# Substitutions in a minibinder against RsbW

The target is the serine/threonine-protein kinase RsbW from Puniceibacterium.

Target sequence: MSDVPVFSHSLHATQDAVRATLVQAVAALSDTDISREQTGLTELVLAEVLNNIVEHAYAGRQDGQISLQVTRTGRMLRLDIRDQGTALLGERLPPARAVNLDVPRDELPEGGFGWYLIHRLAHQVEYRRSGADNHLAIRLDLDTLQ

Starting binder sequence: DKPLAEFILLFLEFKAEEFEERIAKAKKKSDSGGRSRRRKNARYYSHEYERYLPYIEYFQKELRERQ

Predicted complex (target, then binder):
Amino acid sequence: MSDVPVFSHSLHATQDAVRATLVQAVAALSDTDISREQTGLTELVLAEVLNNIVEHAYAGRQDGQISLQVTRTGRMLRLDIRDQGTALLGERLPPARAVNLDVPRDELPEGGFGWYLIHRLAHQVEYRRSGADNHLAIRLDLDTLQ
Amino acid sequence: DKPLAEFILLFLEFKAEEFEERIAKAKKKSDSGGRSRRRKNARYYSHEYERYLPYIEYFQKELRERQ
């Protein structure tokens, strides 16, 4: 199967730019044979990732850049997100542990629901820190995204 | 299917509460003489909240129909 580009965008690390990018990404996904539910779940993942970069990797700095590429290979949707902000703690993904929903909110694991959502929905999540660059690669299996 | 739909709804409800808290904080800062940037943040979080509403309704309906 050949990779099919779906959407590619570079944005400033601001809340307004994230919002605009999500609108464009949803529009691009909606022009494919991906269902509306699959598009919505993909949007949720993208929103958590992009907002995390704005809030934590750049921590309020507005001169940061984020690169987003969305490609499709058969039944896999691949999200590639790159930035030059602060690396994740220990240069590792937060754990893919189930969140215990019966605990008080202040006892939620590092990263809260966002990383748990990403790990729960993704077929594969990979993170690499190379020099000053962060690269997050997320693969969504469209058959299990429903 | 049911465990995923239940998890997604719980996540959406959590995010809705988070957005409501951020909206309330932004409005309090504006009332105390905050800058227009804080009013922009309140509008931003309101727009984010409204974007998620169709998903909340969709998954609530899915869970109800399984009963």

All structures here are models, so read every effect on binding as a prediction rather than a measurement.

## Round 1: K2L

The binder's Lys2, in the N-terminal loop, has no lasting contact with the target. It seems that K2L, when placed in the starting design, is favorable to predicted binding. Leu2 packs against the target's Leu101, and its backbone hydrogen-bonds to the target's Arg120. Pairing two leucines probably helps anchor the loop. This variant becomes the template, the best design so far and the base for further substitutions.

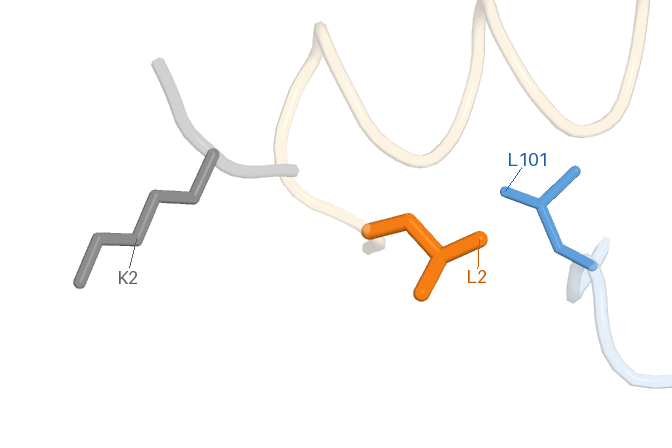
K2L near the target's Leu101, with the old binder overlaid on the new pose and the old side chain gray, the new one orange and target residues blue. Each close-up shows one of several predicted models, with close polar atoms joined by dashes; the text follows the consensus of the predictions, so the two can differ.

## Round 2: D1H, N41K and R51M

The binder's Asp1 has no stable contact. On its second helix, Asn41 grazes the target's Gln15, and Arg51 forms a salt bridge with the target's Glu43. Together, D1H, N41K and R51M weaken modeled binding, and the template stays. No reliable pose emerges. Methionine cannot keep the salt bridge, but any of the substitutions could be responsible.

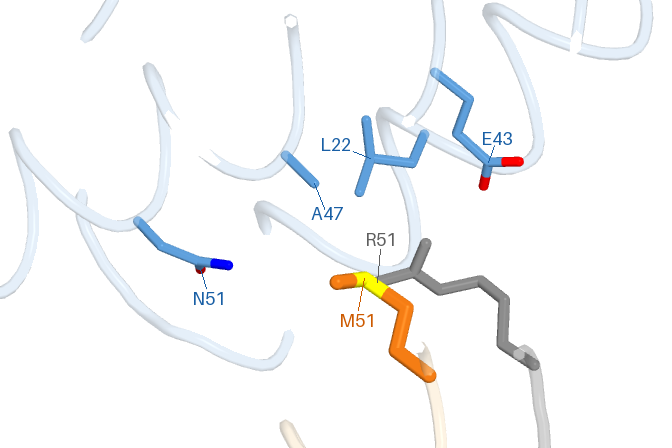
R51M with the target's Leu22, Glu43, Ala47 and Asn51.

## Round 3: E48F, P54K and Y55L

On the binder's second helix, Glu48 only brushes the target's Arg19 and Asn51, and Pro54 has no steady partner. The binder's Tyr55 lies against the target's Gly40, Glu43 and Leu44, hydrogen-bonding to Glu43. These substitutions are expected to improve binding greatly, and all enter the template.

Phe48 now packs against the target's Arg19, Leu22, Glu43 and Ala47. Leu55 keeps only the Gly40 contact, and Lys54 finds no partner. An aromatic ring plausibly suits this surface of aliphatic carbons better than a carboxylate, and removing a proline may steady the helix. This round cannot divide the credit.

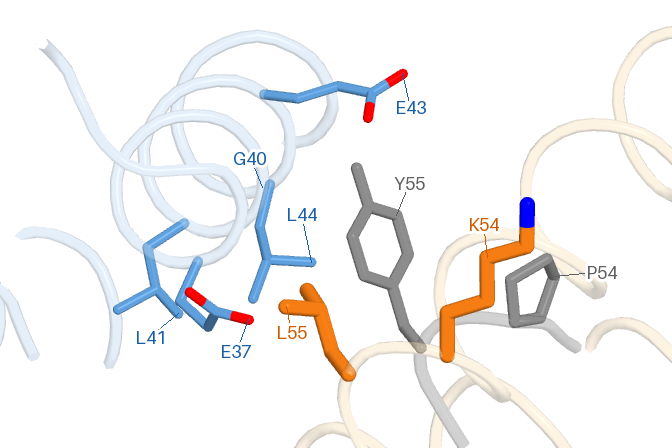
Y55L and P54K with the target's Glu37, Gly40, Leu41, Glu43 and Leu44.

## Round 4: I8G

Ile8, on the binder's first helix, packs against the target's Leu41 and Leu121. The I8G variant's predicted grip is far looser than before, so it is discarded. The model cannot place it with confidence. Glycine likely leaves a hole between the leucines and makes the helix more flexible.

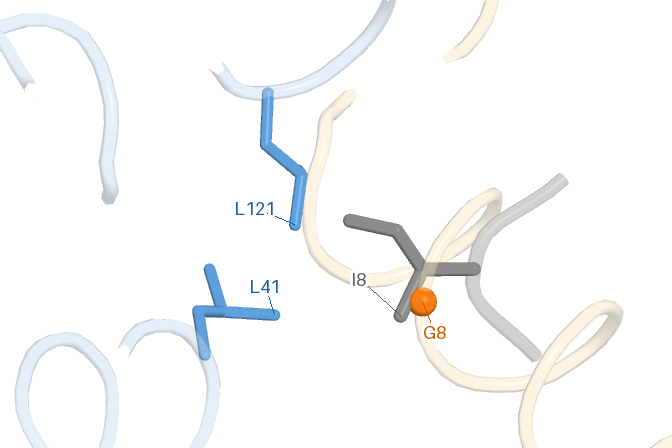
I8G with the target's Leu41 and Leu121.

## Round 5: F7D and R43Q

The binder's Phe7 rests against the target's Phe113, Tyr116, Leu117 and Arg120. On the other helix, the binder's Arg43 forms a salt bridge with the target's Asp16 and touches its like-charged Arg19. It seems that F7D and R43Q, when placed in the template, are highly unfavorable to predicted binding. Neither is kept.

Asp7 makes a hydrogen bond to the target's Tyr116 and a salt bridge to its Arg120, while Gln43 hardly reaches its old partners. The new polar contacts probably cannot repay the lost hydrophobic packing, though the missing Asp16 bridge may also matter.

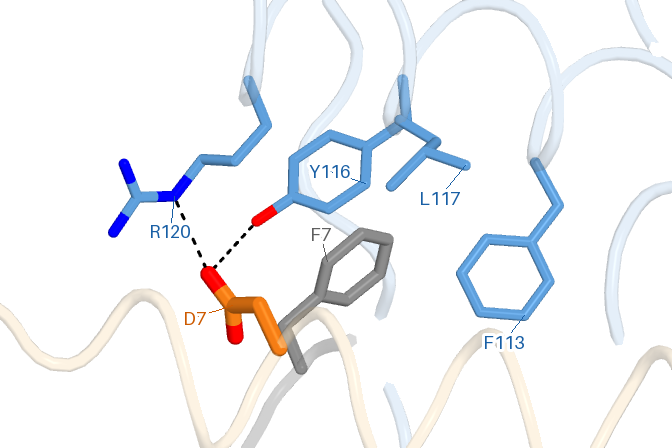
F7D with the target's Phe113, Tyr116, Leu117 and Arg120.

## Round 6: F14L and F48W

Phe14, on the binder's first helix, contacts the target's Arg105, Leu108 and Phe113. The binder's Phe48 lies against the target's Arg19, Leu22, Glu43 and Ala47. In the model, F14L and F48W together weaken binding severely, and both are dropped. There is no trustworthy pose to inspect. Leucine may cover too little surface, tryptophan may be too bulky, or both.

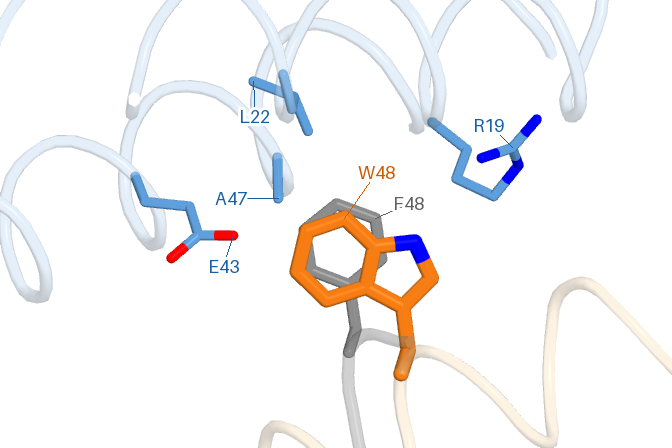
F48W with the target's Arg19, Leu22, Glu43 and Ala47.

## Round 7: E62L

Glu62, near the end of the binder's second helix, makes no consistent contact. E62L is expected to improve binding, and it joins the template. Leu62 has no consistent partner in this model either, so contacts do not explain the gain. Removing a negative charge near the target's acidic Glu37 is one possibility.

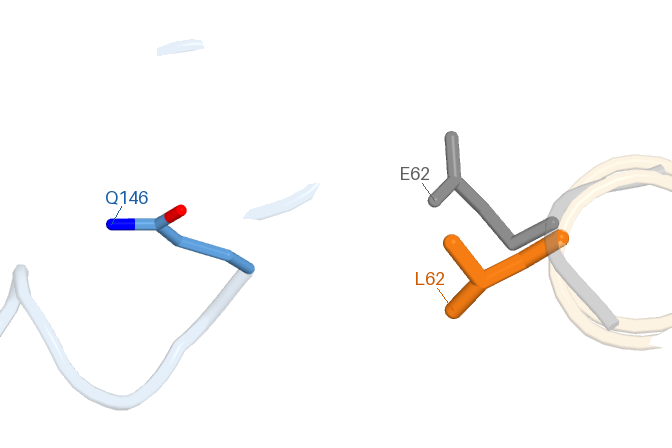
E62L with the target's Gln146.

## Round 8: F19R

Phe19 sits on the binder's first helix without a stable target contact. The F19R variant's modeled grip is much looser than before, and the template is retained. The new arginine just grazes the target's Asn51, while the binder's Lys40, Tyr44 and Phe48 each lose some packing. Because these losses fall on the other helix, Phe19 may support the binder's own fold.

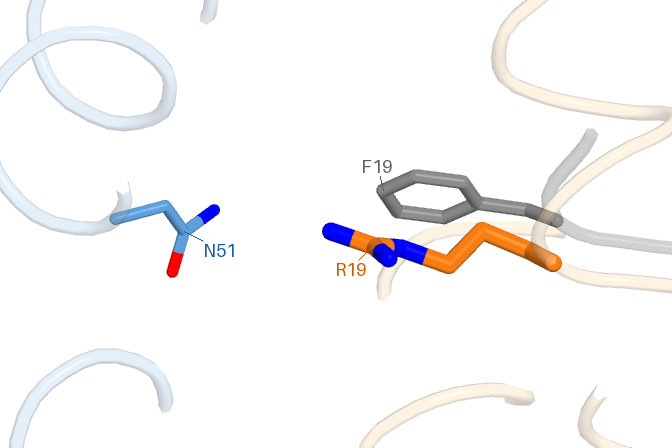
F19R with the target's Asn51.

## Round 9: R38A

Arg38, on the binder's second helix, has no regular partner on the target. It seems that R38A, when placed in the template, is unfavorable to predicted binding, so arginine stays. Ala38 makes no contact either. The binder loses packing around the target's Asp16, Val18 and Arg19 and gains some at Arg36 and Glu37. The helix may shift, but the cause is unclear.

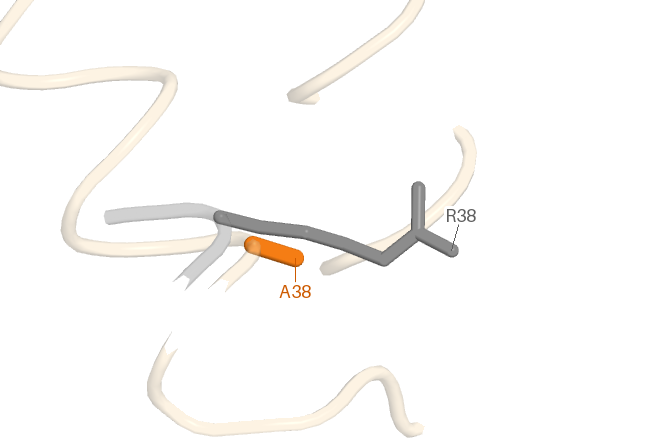
R38A, with no target residue close enough to be drawn.

## Round 10: Y58I

The binder's Tyr58, late in the second helix, leans on the target's Glu37. Y58I in the binder leaves computed binding about as it is and is not adopted. Ile58 packs against the target's Arg36 and Glu37, with gains and losses elsewhere. This polar edge apparently does not require an aromatic ring.

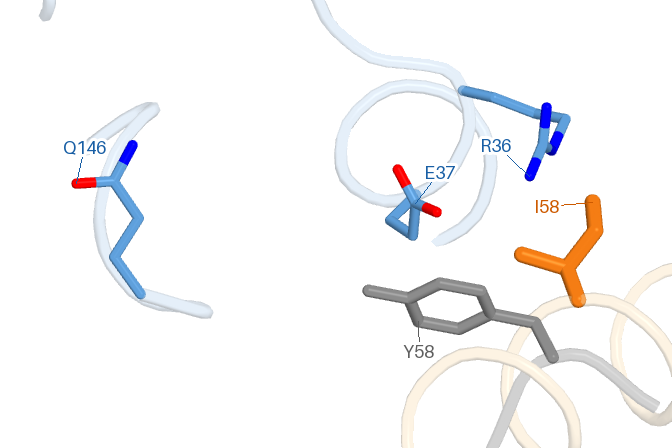
Y58I with the target's Arg36, Glu37 and Gln146.

## Round 11: L4I and Y52D

Leu4, at the start of the binder's first helix, packs against the target's Arg120 and Leu121. The binder's Tyr52 covers the target's Leu44. L4I and Y52D are expected to weaken binding sharply, and the template stands. The pose becomes uncertain. Putting a charge against a leucine seems the likelier problem, although isoleucine's different branching could also disturb the fit.

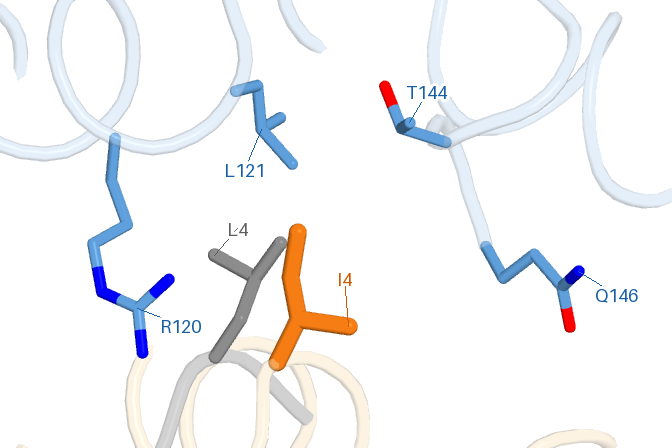
L4I with the target's Arg120, Leu121, Thr144 and Gln146.

## Round 12: F7L, Y44T and H47D

The binder's Phe7 contacts the target's Phe113, Tyr116, Leu117 and Arg120. On the binder's second helix, Tyr44 packs against the target's Gln15, Val18 and Arg19, and His47 against that same arginine. This variant's predicted grip is no tighter or looser than before, so the template is unchanged.

Leu7 keeps its predecessor's partners except Phe113, which the binder's Leu10 now touches. Thr44 contacts the target's Gln15 and hydrogen-bonds to its Asp16, while Asp47 stays against Arg19. Leucine seems a more workable replacement for Phe7 than aspartate, but gains and losses may be canceling.

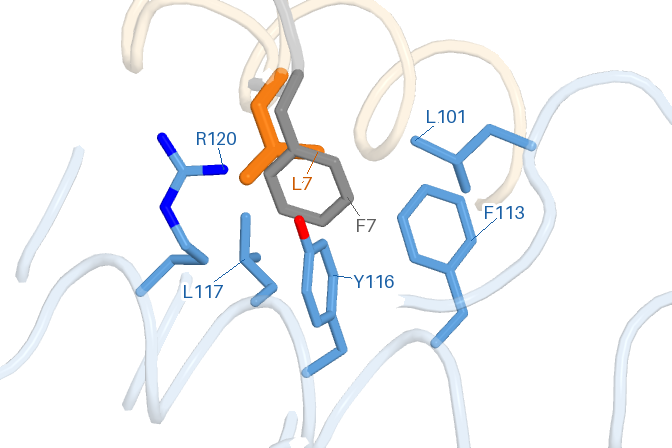
F7L with the target's Leu101, Phe113, Tyr116, Leu117 and Arg120.

## Round 13: E13K

Glu13, on the binder's first helix, lightly touches the target's Arg105. It seems that E13K, when placed in the template, is inconsequential for predicted binding, and it is not kept. Lys13 has no steady contact, while the binder's Glu21 forms a salt bridge with Arg105. Access to another acidic partner may explain why the charge reversal is tolerated.

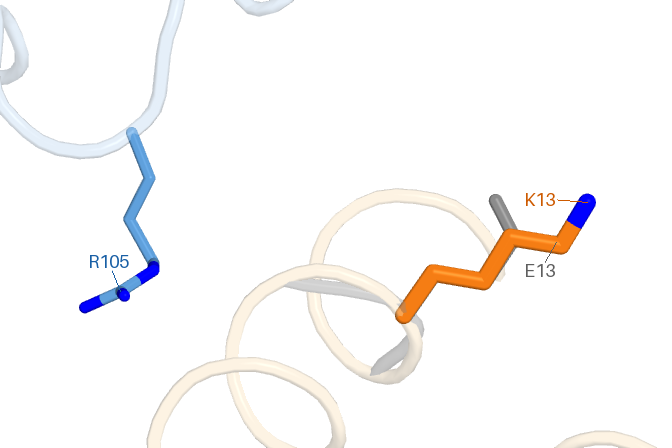
E13K with the target's Arg105.

## Round 14: E18Q, H47D and R51M

The binder's Glu18, on the first helix, has no lasting contact. Its His47 rests on the target's Arg19, and its Arg51 packs and forms a salt bridge with the target's Glu43. Combined, these substitutions weaken modeled binding markedly and are set aside.

Gln18 hydrogen-bonds to the target's Glu110, Asp47 remains on Arg19, and Met51 touches Glu43 without the charge pairing. H47D was tolerated in round 12, whereas R51M also featured in the setback of round 2. That points toward the lost salt bridge without isolating it.

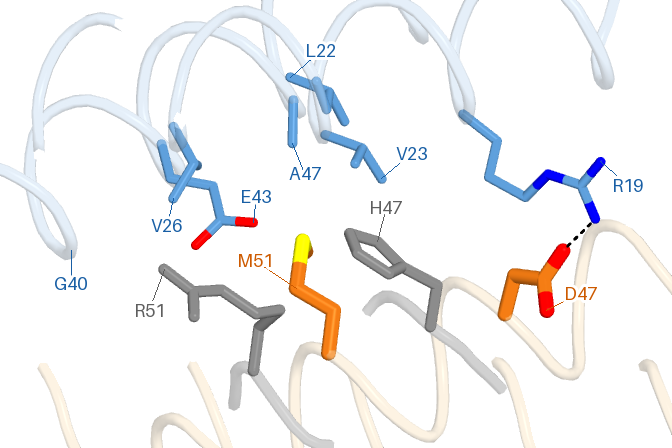
R51M and H47D with target residues including Arg19, Leu22 and Glu43.

## Round 15: F7V, L10Y and E17W

Along the binder's first helix, Phe7 contacts the target's Phe113, Tyr116, Leu117 and Arg120. The binder's Leu10 packs on the target's Leu101, and its Glu17 skims the target's Arg105. These substitutions are expected to weaken binding, so none is carried forward.

Val7 reaches only the target's Tyr116. Tyr10 keeps the Leu101 contact and adds a hydrogen bond to its backbone, and Trp17 lies against the target's Asp106. Valine may be too short for a site that leucine largely fills, though the added aromatics could share the blame.

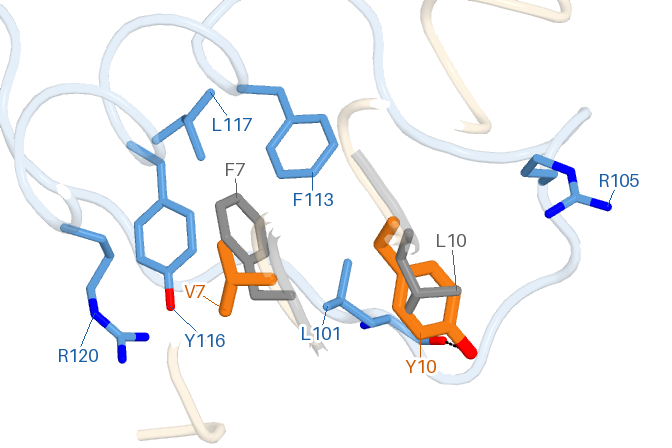
F7V and L10Y with target residues including Leu101, Phe113, Tyr116 and Leu117.

## Round 16: K15R

Lys15, on the binder's first helix, forms a salt bridge with the target's Glu48. The K15R variant's computed grip is about as tight as before, and the template keeps lysine. Arg15 makes the same bridge, suggesting that either positive side chain serves.

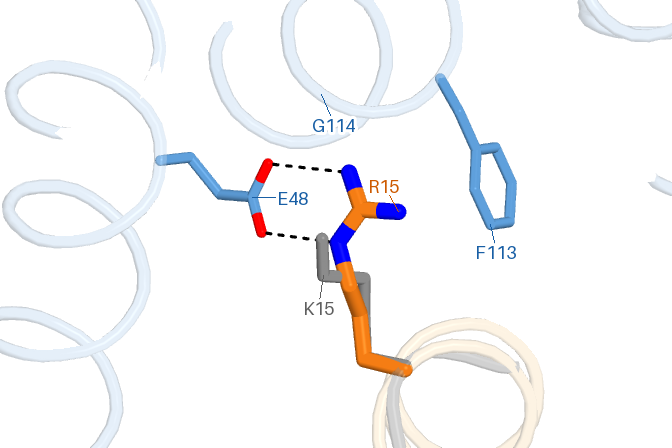
K15R with the target's Glu48, Phe113 and Gly114.

## Round 17: Y44T and L63Q

The binder's Tyr44 packs against the target's Gln15, Val18 and Arg19, while its Leu63, near the C-terminus, has no stable contact. It seems that Y44T and L63Q, when placed in the template, are favorable to predicted binding. Both are kept.

Thr44 packs against the target's Gln15 and Asp16 and hydrogen-bonds to the latter, which loses its salt bridge with the binder's Arg43. Gln63 finds no partner. A small hydroxyl side chain may suit this polar spot, but Y44T was also part of the neutral round 12, so neither substitution can claim the gain alone.

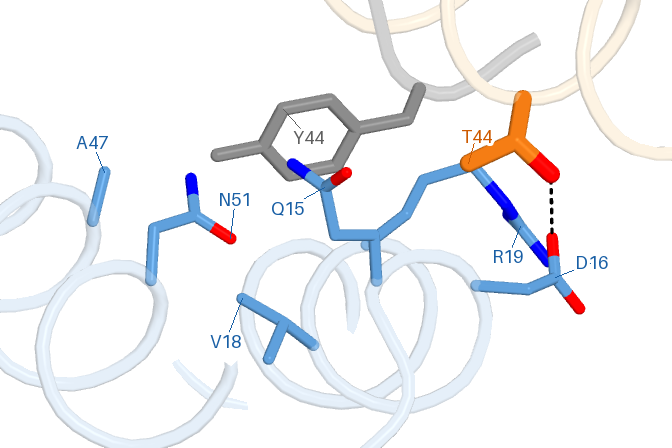
Y44T with target residues including Gln15, Asp16, Val18 and Arg19.

## Round 18: F48L

In the current template, the binder's Phe48 packs against the target's Val18, Arg19 and Leu22. F48L in the binder greatly weakens predicted binding, so phenylalanine stays. Leu48 touches only Arg19, and the binder's Tyr52 loses its hold on the target's Leu44. Being hydrophobic is apparently not enough here. Together with the tryptophan variant of round 6, this suggests a site that fits phenylalanine's size and shape.

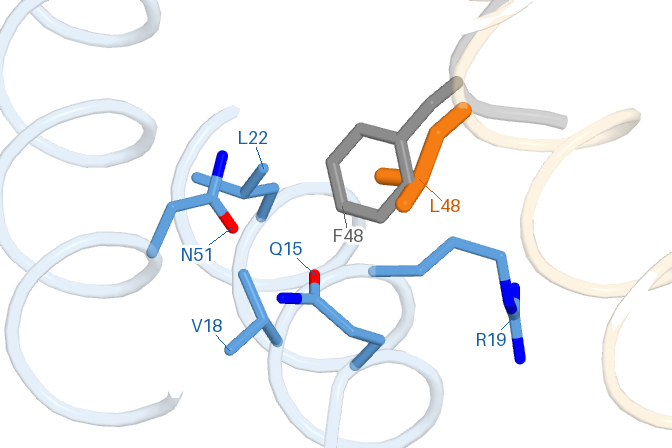
F48L with the target's Gln15, Val18, Arg19, Leu22 and Asn51.

## Round 19: I8V, K15R and Y58I

The binder's Ile8 contacts the target's Leu41, Leu44 and Leu121, and its Lys15 pairs with the target's Glu48. The binder's Tyr58 packs against the target's Arg36 and Glu37, hydrogen-bonding to the Glu37 backbone. These substitutions are expected to leave binding essentially as it is, and the template is retained.

Val8 touches only Leu41, Arg15 preserves the salt bridge, and Ile58 keeps the packing without the hydrogen bond. Since K15R and Y58I were each neutral alone, valine probably supplies enough hydrophobic bulk at position 8, unlike glycine.

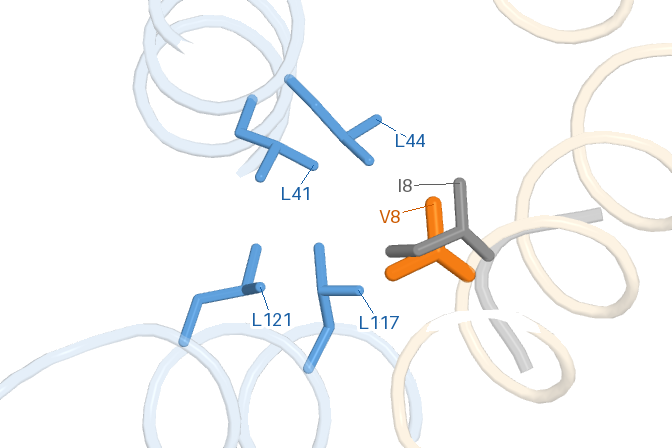
I8V with the target's Leu41, Leu44, Leu117 and Leu121.

## The resulting design

The best design is the template from round 17, carrying K2L, Y44T, E48F, P54K, Y55L, E62L and L63Q. Its interface is modeled with confidence, and it is predicted to bind far better than the starting design.

Final binder sequence: DLPLAEFILLFLEFKAEEFEERIAKAKKKSDSGGRSRRRKNARTYSHFYERYLKLIEYFQKLQRERQ

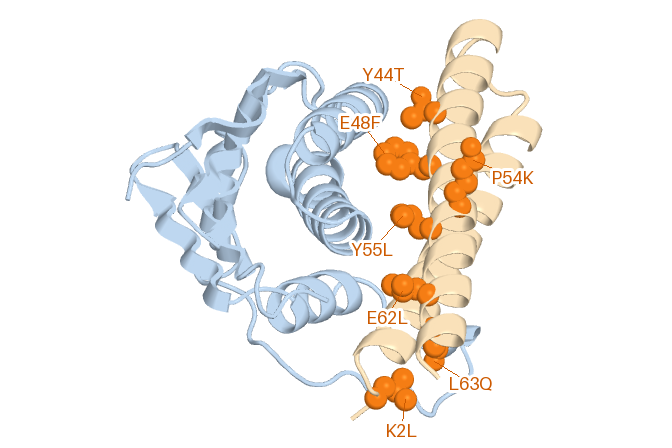
The whole final complex, with the target pale blue, the binder pale orange and side chains that differ from the start shown as orange spheres.

## What this target wants from a binder

The predictions favor a hydrophobic face on the binder's first helix. Leu4, Phe7, Ile8, Phe11, Leu12 and Phe14 cover the target's Leu41, Leu44, Phe113, Tyr116, Leu117 and Leu121, and the binder's Leu2 extends this face to the target's Leu101. Position 7 appears to need a sizable nonpolar side chain, while position 8 accepts isoleucine or valine. Positions 11 and 12 were never varied.

On the binder's second helix, the models favor Phe48 against the target's Val18, Arg19 and Leu22, and they place Tyr52 over the target's Leu44. Around this core, they support lysine or arginine at binder position 15 for the target's Glu48 and, more tentatively, Arg51 for the target's Glu43 and Thr44 for its Asp16. Binder positions 13 and 58 look more permissive.

The clearest things to avoid, by these predictions, are glycine at binder position 8 and leucine at 48. Aspartate at 7 or 52, valine at 7 and tryptophan at 48 are suspect, though each was tried only in combination. The models also favor keeping the binder's Phe19 and Arg38 and choosing leucine over glutamate at 62, so a position with little or no target contact is not necessarily free to change.